# Side-chain choices in a minibinder against an FkbM methyltransferase

The target is a bacterial protein containing an FkbM methyltransferase domain, and the sequence here may cover just one domain. Its binding site combines hydrophobic side chains, mostly on helices, with an acidic patch and neighbouring loops.

Target sequence: MNDSIGSAYIPKLLGIYEKELAPSIERACQLDWQQLIDVGAGEGYYVVGMALRNPTKPIVAFEMDAEGRELLATMAALNGVDHQIEICGKCDVEDLQQVLTGDRTTLLICDVEGYERVLLDPVKIPALAHAFILVELHDFASPGLSDDIYQRFQATHQIQPIQQTPRSSEEFPFTADYPRPLPEVMIEWTVAEWRSPQMSWFWMEPYSHHQSHA

Starting minibinder, 92 residues: SYSEEEKKEFQEGLLKLIEDHIAEVKDFISKVRNDGGIPEHDKQLMIVSHKMFARKLKRHVNNLEIPDGSVKEKIDERMKELEGLNKELDKL

Predicted structure:
Amino acid sequence: MNDSIGSAYIPKLLGIYEKELAPSIERACQLDWQQLIDVGAGEGYYVVGMALRNPTKPIVAFEMDAEGRELLATMAALNGVDHQIEICGKCDVEDLQQVLTGDRTTLLICDVEGYERVLLDPVKIPALAHAFILVELHDFASPGLSDDIYQRFQATHQIQPIQQTPRSSEEFPFTADYPRPLPEVMIEWTVAEWRSPQMSWFWMEPYSHHQSHA
Amino acid sequence: SYSEEEKKEFQEGLLKLIEDHIAEVKDFISKVRNDGGIPEHDKQLMIVSHKMFARKLKRHVNNLEIPDGSVKEKIDERMKELEGLNKELDKL
Repeated sequence: MNDSIGSAYIPKLLGIYEKELAPSIERACQLDWQQLIDVGAGEGYYVVGMALRNPTKPIVAFEMDAEGRELLATMAALNGVDHQIEICGKCDVEDLQQVLTGDRTTLLICDVEGYERVLLDPVKIPALAHAFILVELHDFASPGLSDDIYQRFQATHQIQPIQQTPRSSEEFPFTADYPRPLPEVMIEWTVAEWRSPQMSWFWMEPYSHHQSHA
Repeated sequence: SYSEEEKKEFQEGLLKLIEDHIAEVKDFISKVRNDGGIPEHDKQLMIVSHKMFARKLKRHVNNLEIPDGSVKEKIDERMKELEGLNKELDKL
């Protein structure tokens, strides 16, 4: 009897999507943050997977594209995690500041195609100094972005740069669970986000969290 | 940066990927319409997954800045076909 492909498809895809992030995602799942905020959530690749891994933690997902929000909502419902996820539209500085208000320790995932320079401003949003942050860097589209982020956060965070590496179809561990063999090109583009030039990330752990637990 | 030859290969590869996805969506629709044995939950997950991949293809088309010409015309035609298939998925 074949397993149902649909019961966990997005979490399985996330297990190979941006494989370089796997150690950081595993680290994040072991940390004692109290809420997840995903800015630039898209169709919910990270949001749904993280909800399944962290079933008691609330999630706020910002996605400005209405079709993306609709697919995110549907996939969350199909996976039984919709009760955990608040889906919002565009996230500007005031929206981010508002969701970071209060005592909850936050994990922030940010992928907004260069708008990170505006959003990730700890002078305007002091709570960012205490958040765990995973940010996708868009230096090709926004020159100097990674340097700016590094300079803003180096005093308050331990920063681990992560560089995307090439992939092949042989690294797709769940092909047997997909209804039939995916075309090689589709697999490659699914598991390696096609961008030019190669993308990178910062994983940023706040020193204040480590000090309060020492 | 990429050479002009590399950019052309990416454009042709994107067209092929769109065409392969169209073929897979058509096959899925046919299977659902001709075989009532597919569990409803699995059917809905496949529908959403196909739509999610179509959005990924659309982002690639937008990001590649494809120059005017026959490749762009083919890609635009196939993306319109895919939009139609997404509406057919809604009827399953």

Nothing here has been assayed, so all structures and effects on binding are model predictions. Each candidate is built on and compared with the template, meaning the best design so far. Residues belong to the binder unless I label them as the target's.

## Helices 1 and 3

L17->Y/D20->L/E24->H, compared with the starting template, produces equivalent predicted binding. None of the original helix 1 residues has a steady contact. In a shifted pose, Y17 rests on target L182 and H24 hydrogen-bonds to target Y178, while L20 stays free. Extra contacts evidently need not add up to a gain.

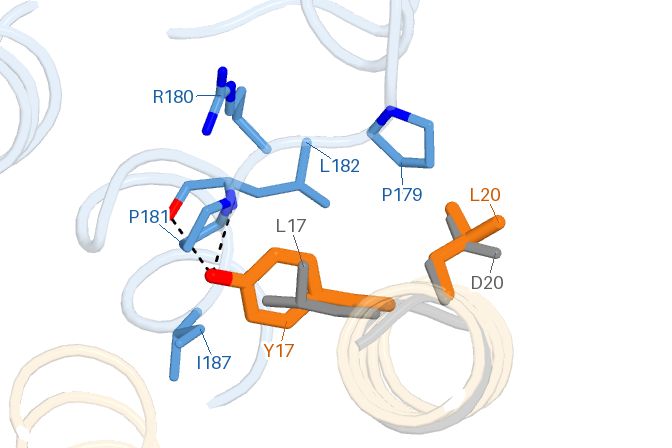
L17->Y/D20->L, with old side chains in gray overlaid on the new pose, new ones in orange, and target P179, R180, L182 and I187 in blue. Each close-up shows one of several predicted models, with close polar atoms joined by dashes; the discussion ignores those that don't recur across predictions.

After K80->A, the binder is expected to roughly match the template in affinity. The pose moves, but neither lysine nor alanine engages the target from this helix 3 position, which probably explains the tolerance.

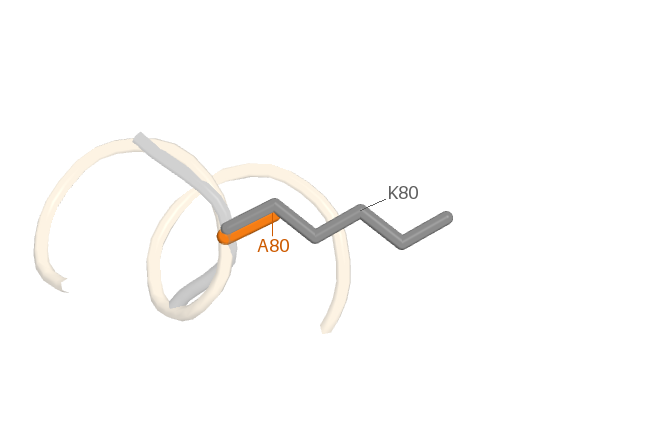
K80->A, with no target residue near enough to draw.

## Along helix 2

Y2->F/M46->F/F53->I is worth a look, because it leaves predicted binding about where it is. F46 keeps methionine's contact with target I5. Two previously idle positions find partners: F2, in a loop, meets target W194, and I53 meets target Y9 and W189. The contacts don't explain why this added packing brings no benefit.

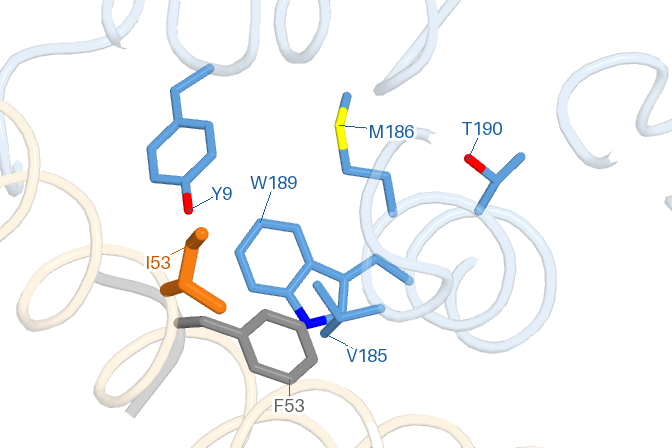
F53->I beside target Y9, M186 and W189.

The model's verdict on F53->E/R59->K/K80->A is essentially unaltered binding. Position 59 trades its salt bridge to target E43 for one to target E113, E53 only grazes target Y45, and A80 remains uninvolved. R55 also swaps an acidic partner, so these may be roughly even exchanges.

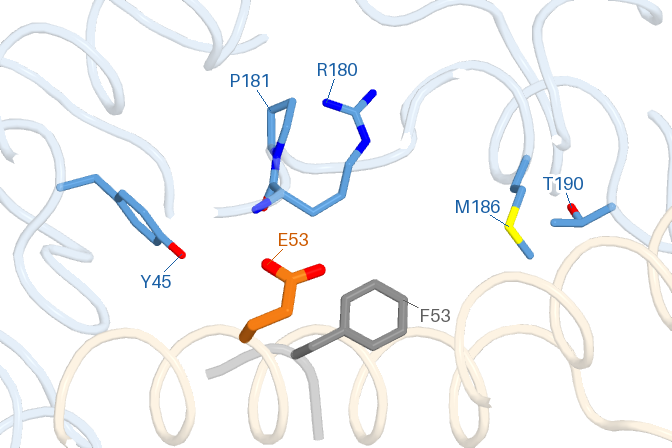
F53->E near target Y45, R180 and M186.

M46->F/S49->V/M52->I: no real change in predicted binding. F46 now just brushes target I5, and V49 lies against target Y9 as the serine does. Branched I52 gives up methionine's contacts with target I10 and Y45 but picks up target M75, which may compensate.

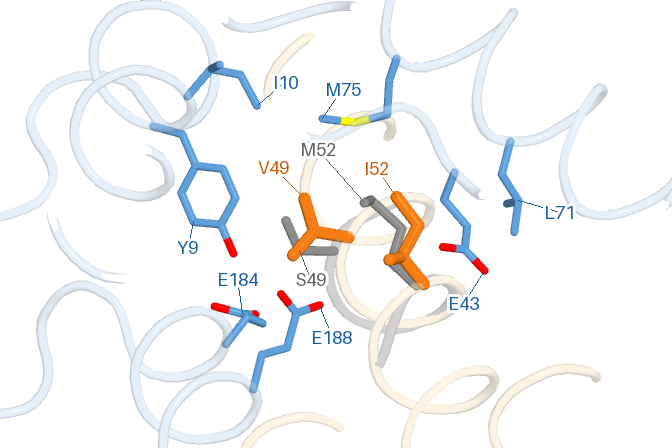
S49->V/M52->I among target Y9, I10, E43, L71 and M75.

Once M46->R/R55->N/H60->W is introduced, the modelled interaction weakens. In the template, R55 forms salt bridges with target E43, D65 and E67, whereas the shorter, neutral N55 offers a hydrogen bond to target E43. R46 puts a charge against hydrophobic target I5, and position 60 moves from target W194 to target W189 and T190. Reduced coverage of the acidic patch is one plausible cause, but any of these substitutions could contribute.

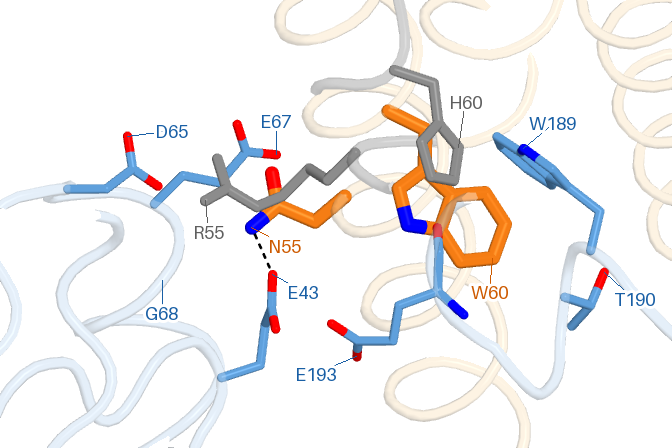
R55->N/H60->W with target E43, D65, E67, W189 and T190.

Q44->Y/F53->Y/H60->V, set against the template, gives much looser predicted binding. In the template, Q44 leans on target L78, H60 leans on target W194, and F53 has no lasting partner. The candidate cannot be placed reliably, so crowding by the tyrosines or lost packing at position 60 is only a guess.

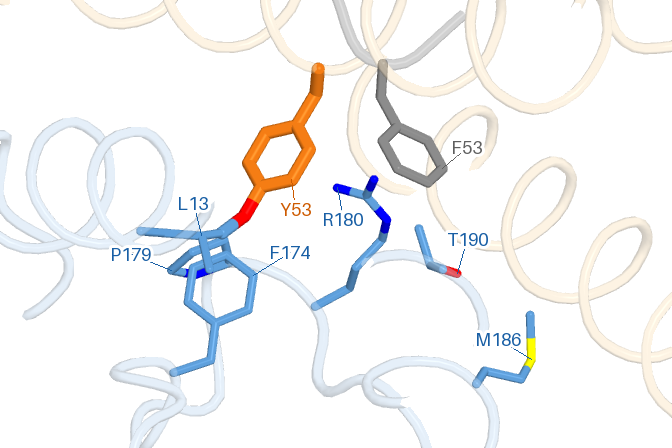
F53->Y with target L13, F174, M186 and T190.

After F10->V/D42->E/V48->Y, the binder shows a large loss in computed affinity. The template has F10 on target W194, D42 skimming target S4, I5 and G6, and V48 tucked against target T74, M75 and L78. No trustworthy pose emerges for the candidate. Tyrosine may be too big for the valine's space, although removing the ring at position 10 could also hurt.

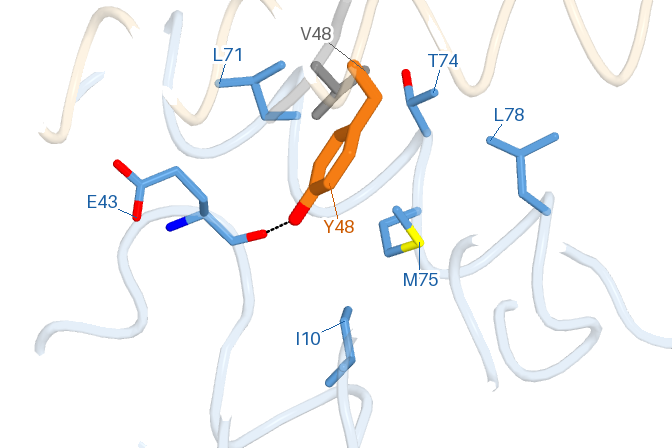
V48->Y with target L71, T74, M75 and L78.

V48->F/M52->F/F53->V deserves a look, because it severely impairs predicted binding. It again puts a ring at position 48, and it replaces the flexible M52, which fits among target I10, E43, Y45 and L71. Two rings a helical turn apart might overfill this surface, but the placement is too uncertain to confirm that.

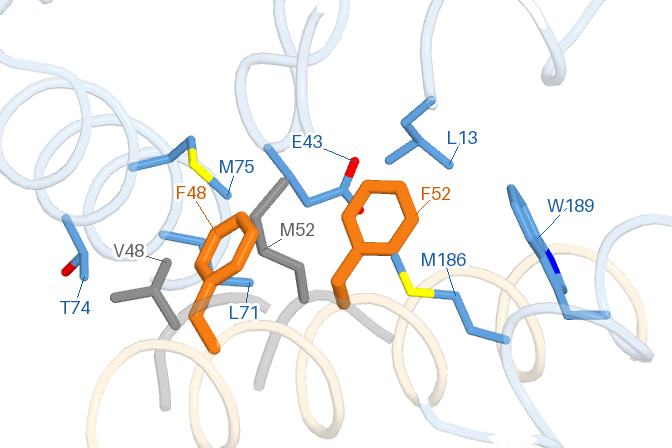
V48->F/M52->F with target E43, L71, T74 and M75.

## The acidic patch and helix 1

Model output for R55->F/K58->R/I66->F: improved binding. F55 gives up arginine's salt bridges and lies across target G42, E43, D65, E67, G68 and L71. Glycines expose backbone and acidic side chains have nonpolar stems, so even a charged patch can seat a ring.

Positions 58 and 66 have no steady contact before or after, making F55 the likeliest contributor, though it is not tested alone. Nearby, K56 gains a hydrogen bond to target Y17, and R59 switches from target E43 to target E113. This candidate becomes the template.

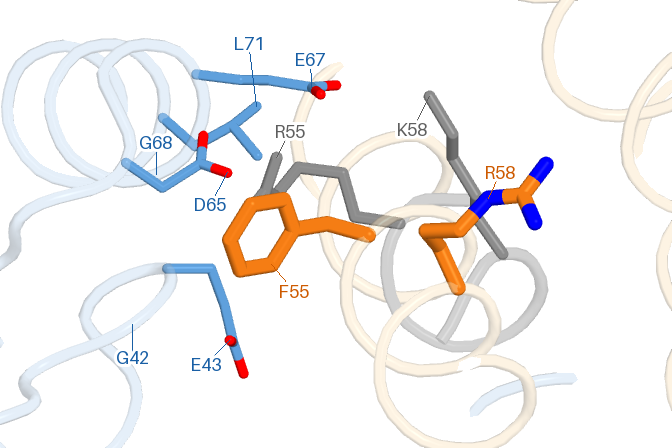
R55->F/K58->R with target G42, E43, D65, E67, G68 and L71.

E24->H: no appreciable change in expected binding. Unlike the glutamate, H24 reaches target Y9, and F53 finds target I10 and L13 as the pose shifts. Meanwhile L45 leaves target G6 and K56 loses its hydrogen bond, so gains and losses may cancel.

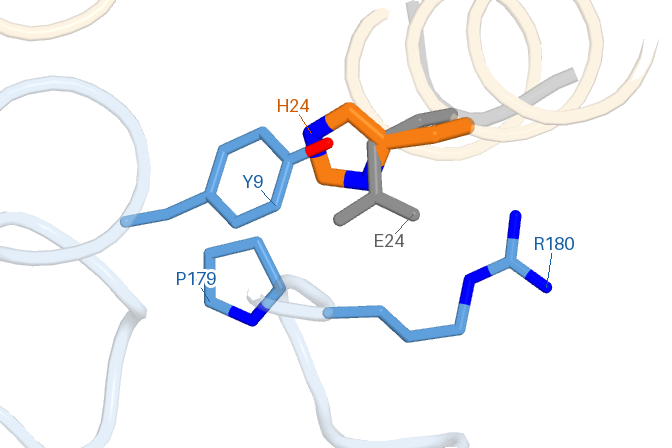
E24->H near target Y9, P179 and R180, with the old binder overlaid on the new pose.

Once G13->D/S49->P/F55->Y is in place, the predicted interaction weakens sharply, leaving no dependable pose. In the template, G13 has no steady partner, S49 lightly touches target Y9 and M75, and F55 covers the acidic patch. Proline in the middle of helix 2 is a natural suspect because it breaks backbone hydrogen bonding, but the added charge and hydroxyl cannot be cleared.

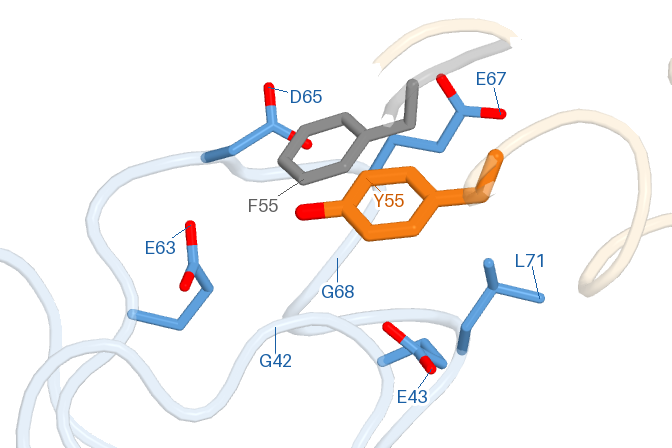
F55->Y with target G42, E43, D65, E67 and L71.

R59->Q, compared with the template, produces tighter predicted binding. Arginine's salt bridge to target E113 disappears, and glutamine only skims target E43. The binder resettles, with Y2 reaching target F140 while L45 and K51 ease off target G6 and L71, respectively. Since Q59 touches so little, the benefit may lie in the pose that a smaller, neutral residue allows. Q59 is carried forward.

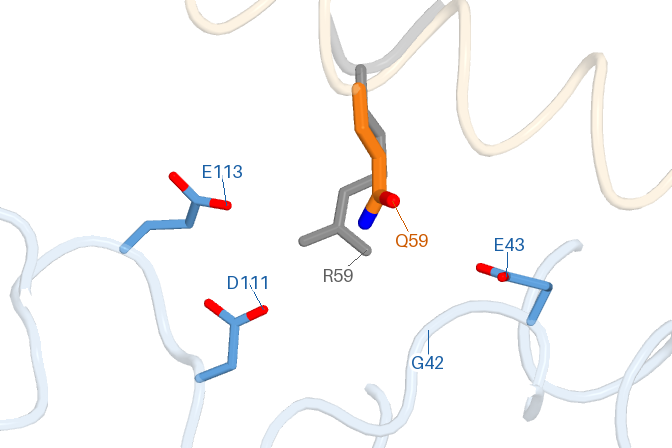
R59->Q near target G42, E43, D111 and E113.

After E24->Q, the binder is expected to lose affinity relative to this new template. E24 now sits against target E184, like charge beside like charge, so neutralizing it would seem helpful. However, Q24 makes only glancing contact with target V185, and M46 comes off target I5. Lost packing may outweigh the relief from repulsion.

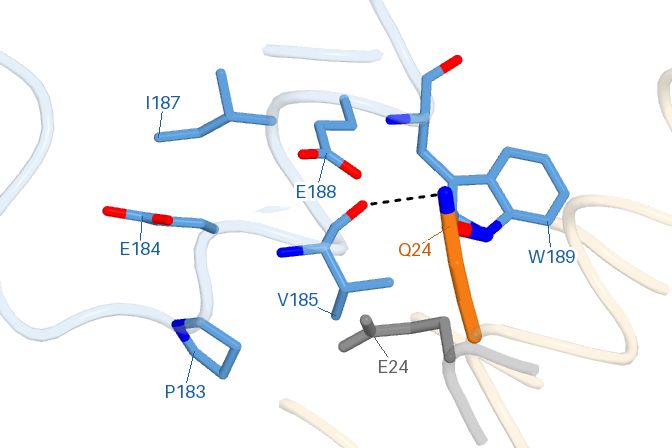
E24->Q beside target E184, V185, E188 and W189.

F53->L/F55->R/F66->R is informative, because it impairs modelled binding. R55 forms salt bridges with target E43, E63 and D65 where the ring lay. L53 keeps the contact with target I187 and adds target E184, while position 66 stays free. Farther off, Y2 loses target F140 and P197, and F10 loses target R195. This supports phenylalanine over arginine at position 55, although the other substitutions may share the blame.

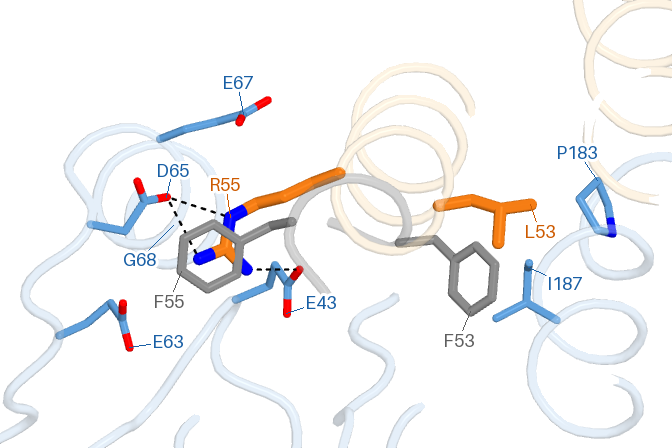
F53->L/F55->R with target E43, E63, D65 and I187.

For D35->P/K51->M/Q59->R, the model returns greatly impaired binding. The original residues only graze target N2, L71 and E43, respectively, and the candidate has no credible placement to inspect. Restoring R59 undoes a favorable substitution, and proline might distort the loop at position 35, but the contacts don't account for so large a drop.

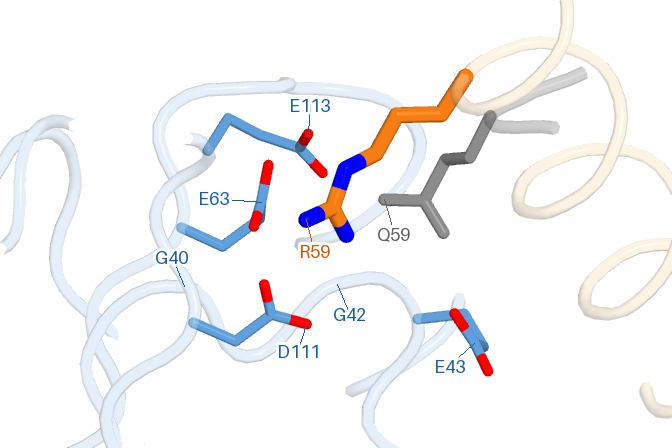
Q59->R overlaid on the earlier pose, near target E43, E63, D111 and E113.

## The middle of helix 2

K8->L/V48->T/S49->F: a better binder, by prediction. Where S49 hardly reaches target Y9, I10 and M75, F49 nests among target I10, L13, L14, Y45, M75 and W189. T48, similar in size to valine, keeps target T74 and M75 but loses target L78. Position 8 remains out of contact.

As the pose adjusts, H21 and E24 meet target W189, and D42 hydrogen-bonds to the backbone of target S7. Filling a hydrophobic pocket with F49 is the likeliest explanation, though no candidate isolates it. All three substitutions are kept.

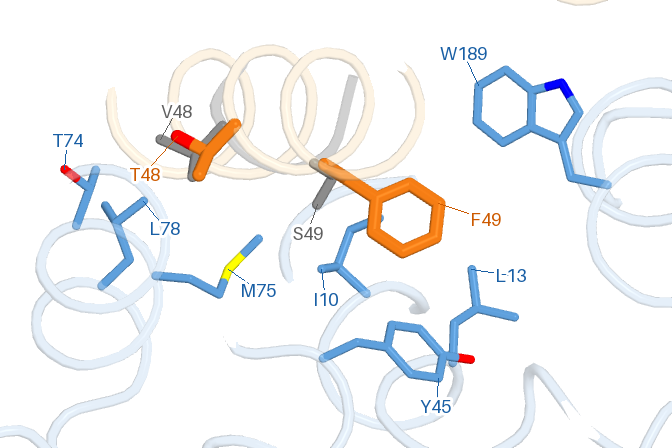
V48->T/S49->F among target I10, L13, Y45, T74, M75 and W189.

## The whole interface

The best design overall carries K8->L/V48->T/S49->F/R55->F/K58->R/R59->Q/I66->F. It is predicted to bind far better than the starting design, with a confidently modelled interface.

Final sequence: SYSEEEKLEFQEGLLKLIEDHIAEVKDFISKVRNDGGIPEHDKQLMITFHKMFAFKLRQHVNNLEFPDGSVKEKIDERMKELEGLNKELDKL

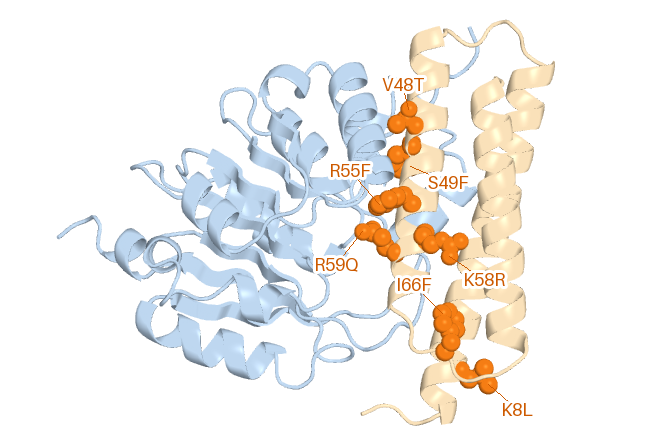
The final complex, with the target in pale blue, the binder in pale orange and side chains that differ from the start as orange spheres.

The predictions favor a largely hydrophobic face on helix 2. L45 and flexible M52 flank a phenylalanine at position 49, which fills the pocket around target I10, Y45 and W189. Near the target's acidic patch, they favor phenylalanine at position 55 and neutral glutamine at 59 over salt-bridging arginines.

Around that core, F10, L14 and L17 engage target W194, while H21, E24, H50 and F53 gather around target W189. Polar side chains complete the interface: H41 bonds to the backbone of target L78, D42 to target S4 and S7, K56 to target E43, and N63 to target E113.

The predictions also favor keeping position 48 small, as valine or threonine, and argue against glutamine at 24. Aromatics at 48 and prolines at 35 or 49 appear only in candidates with large predicted losses. They always come with other substitutions, so the blame is uncertain, but I would avoid them.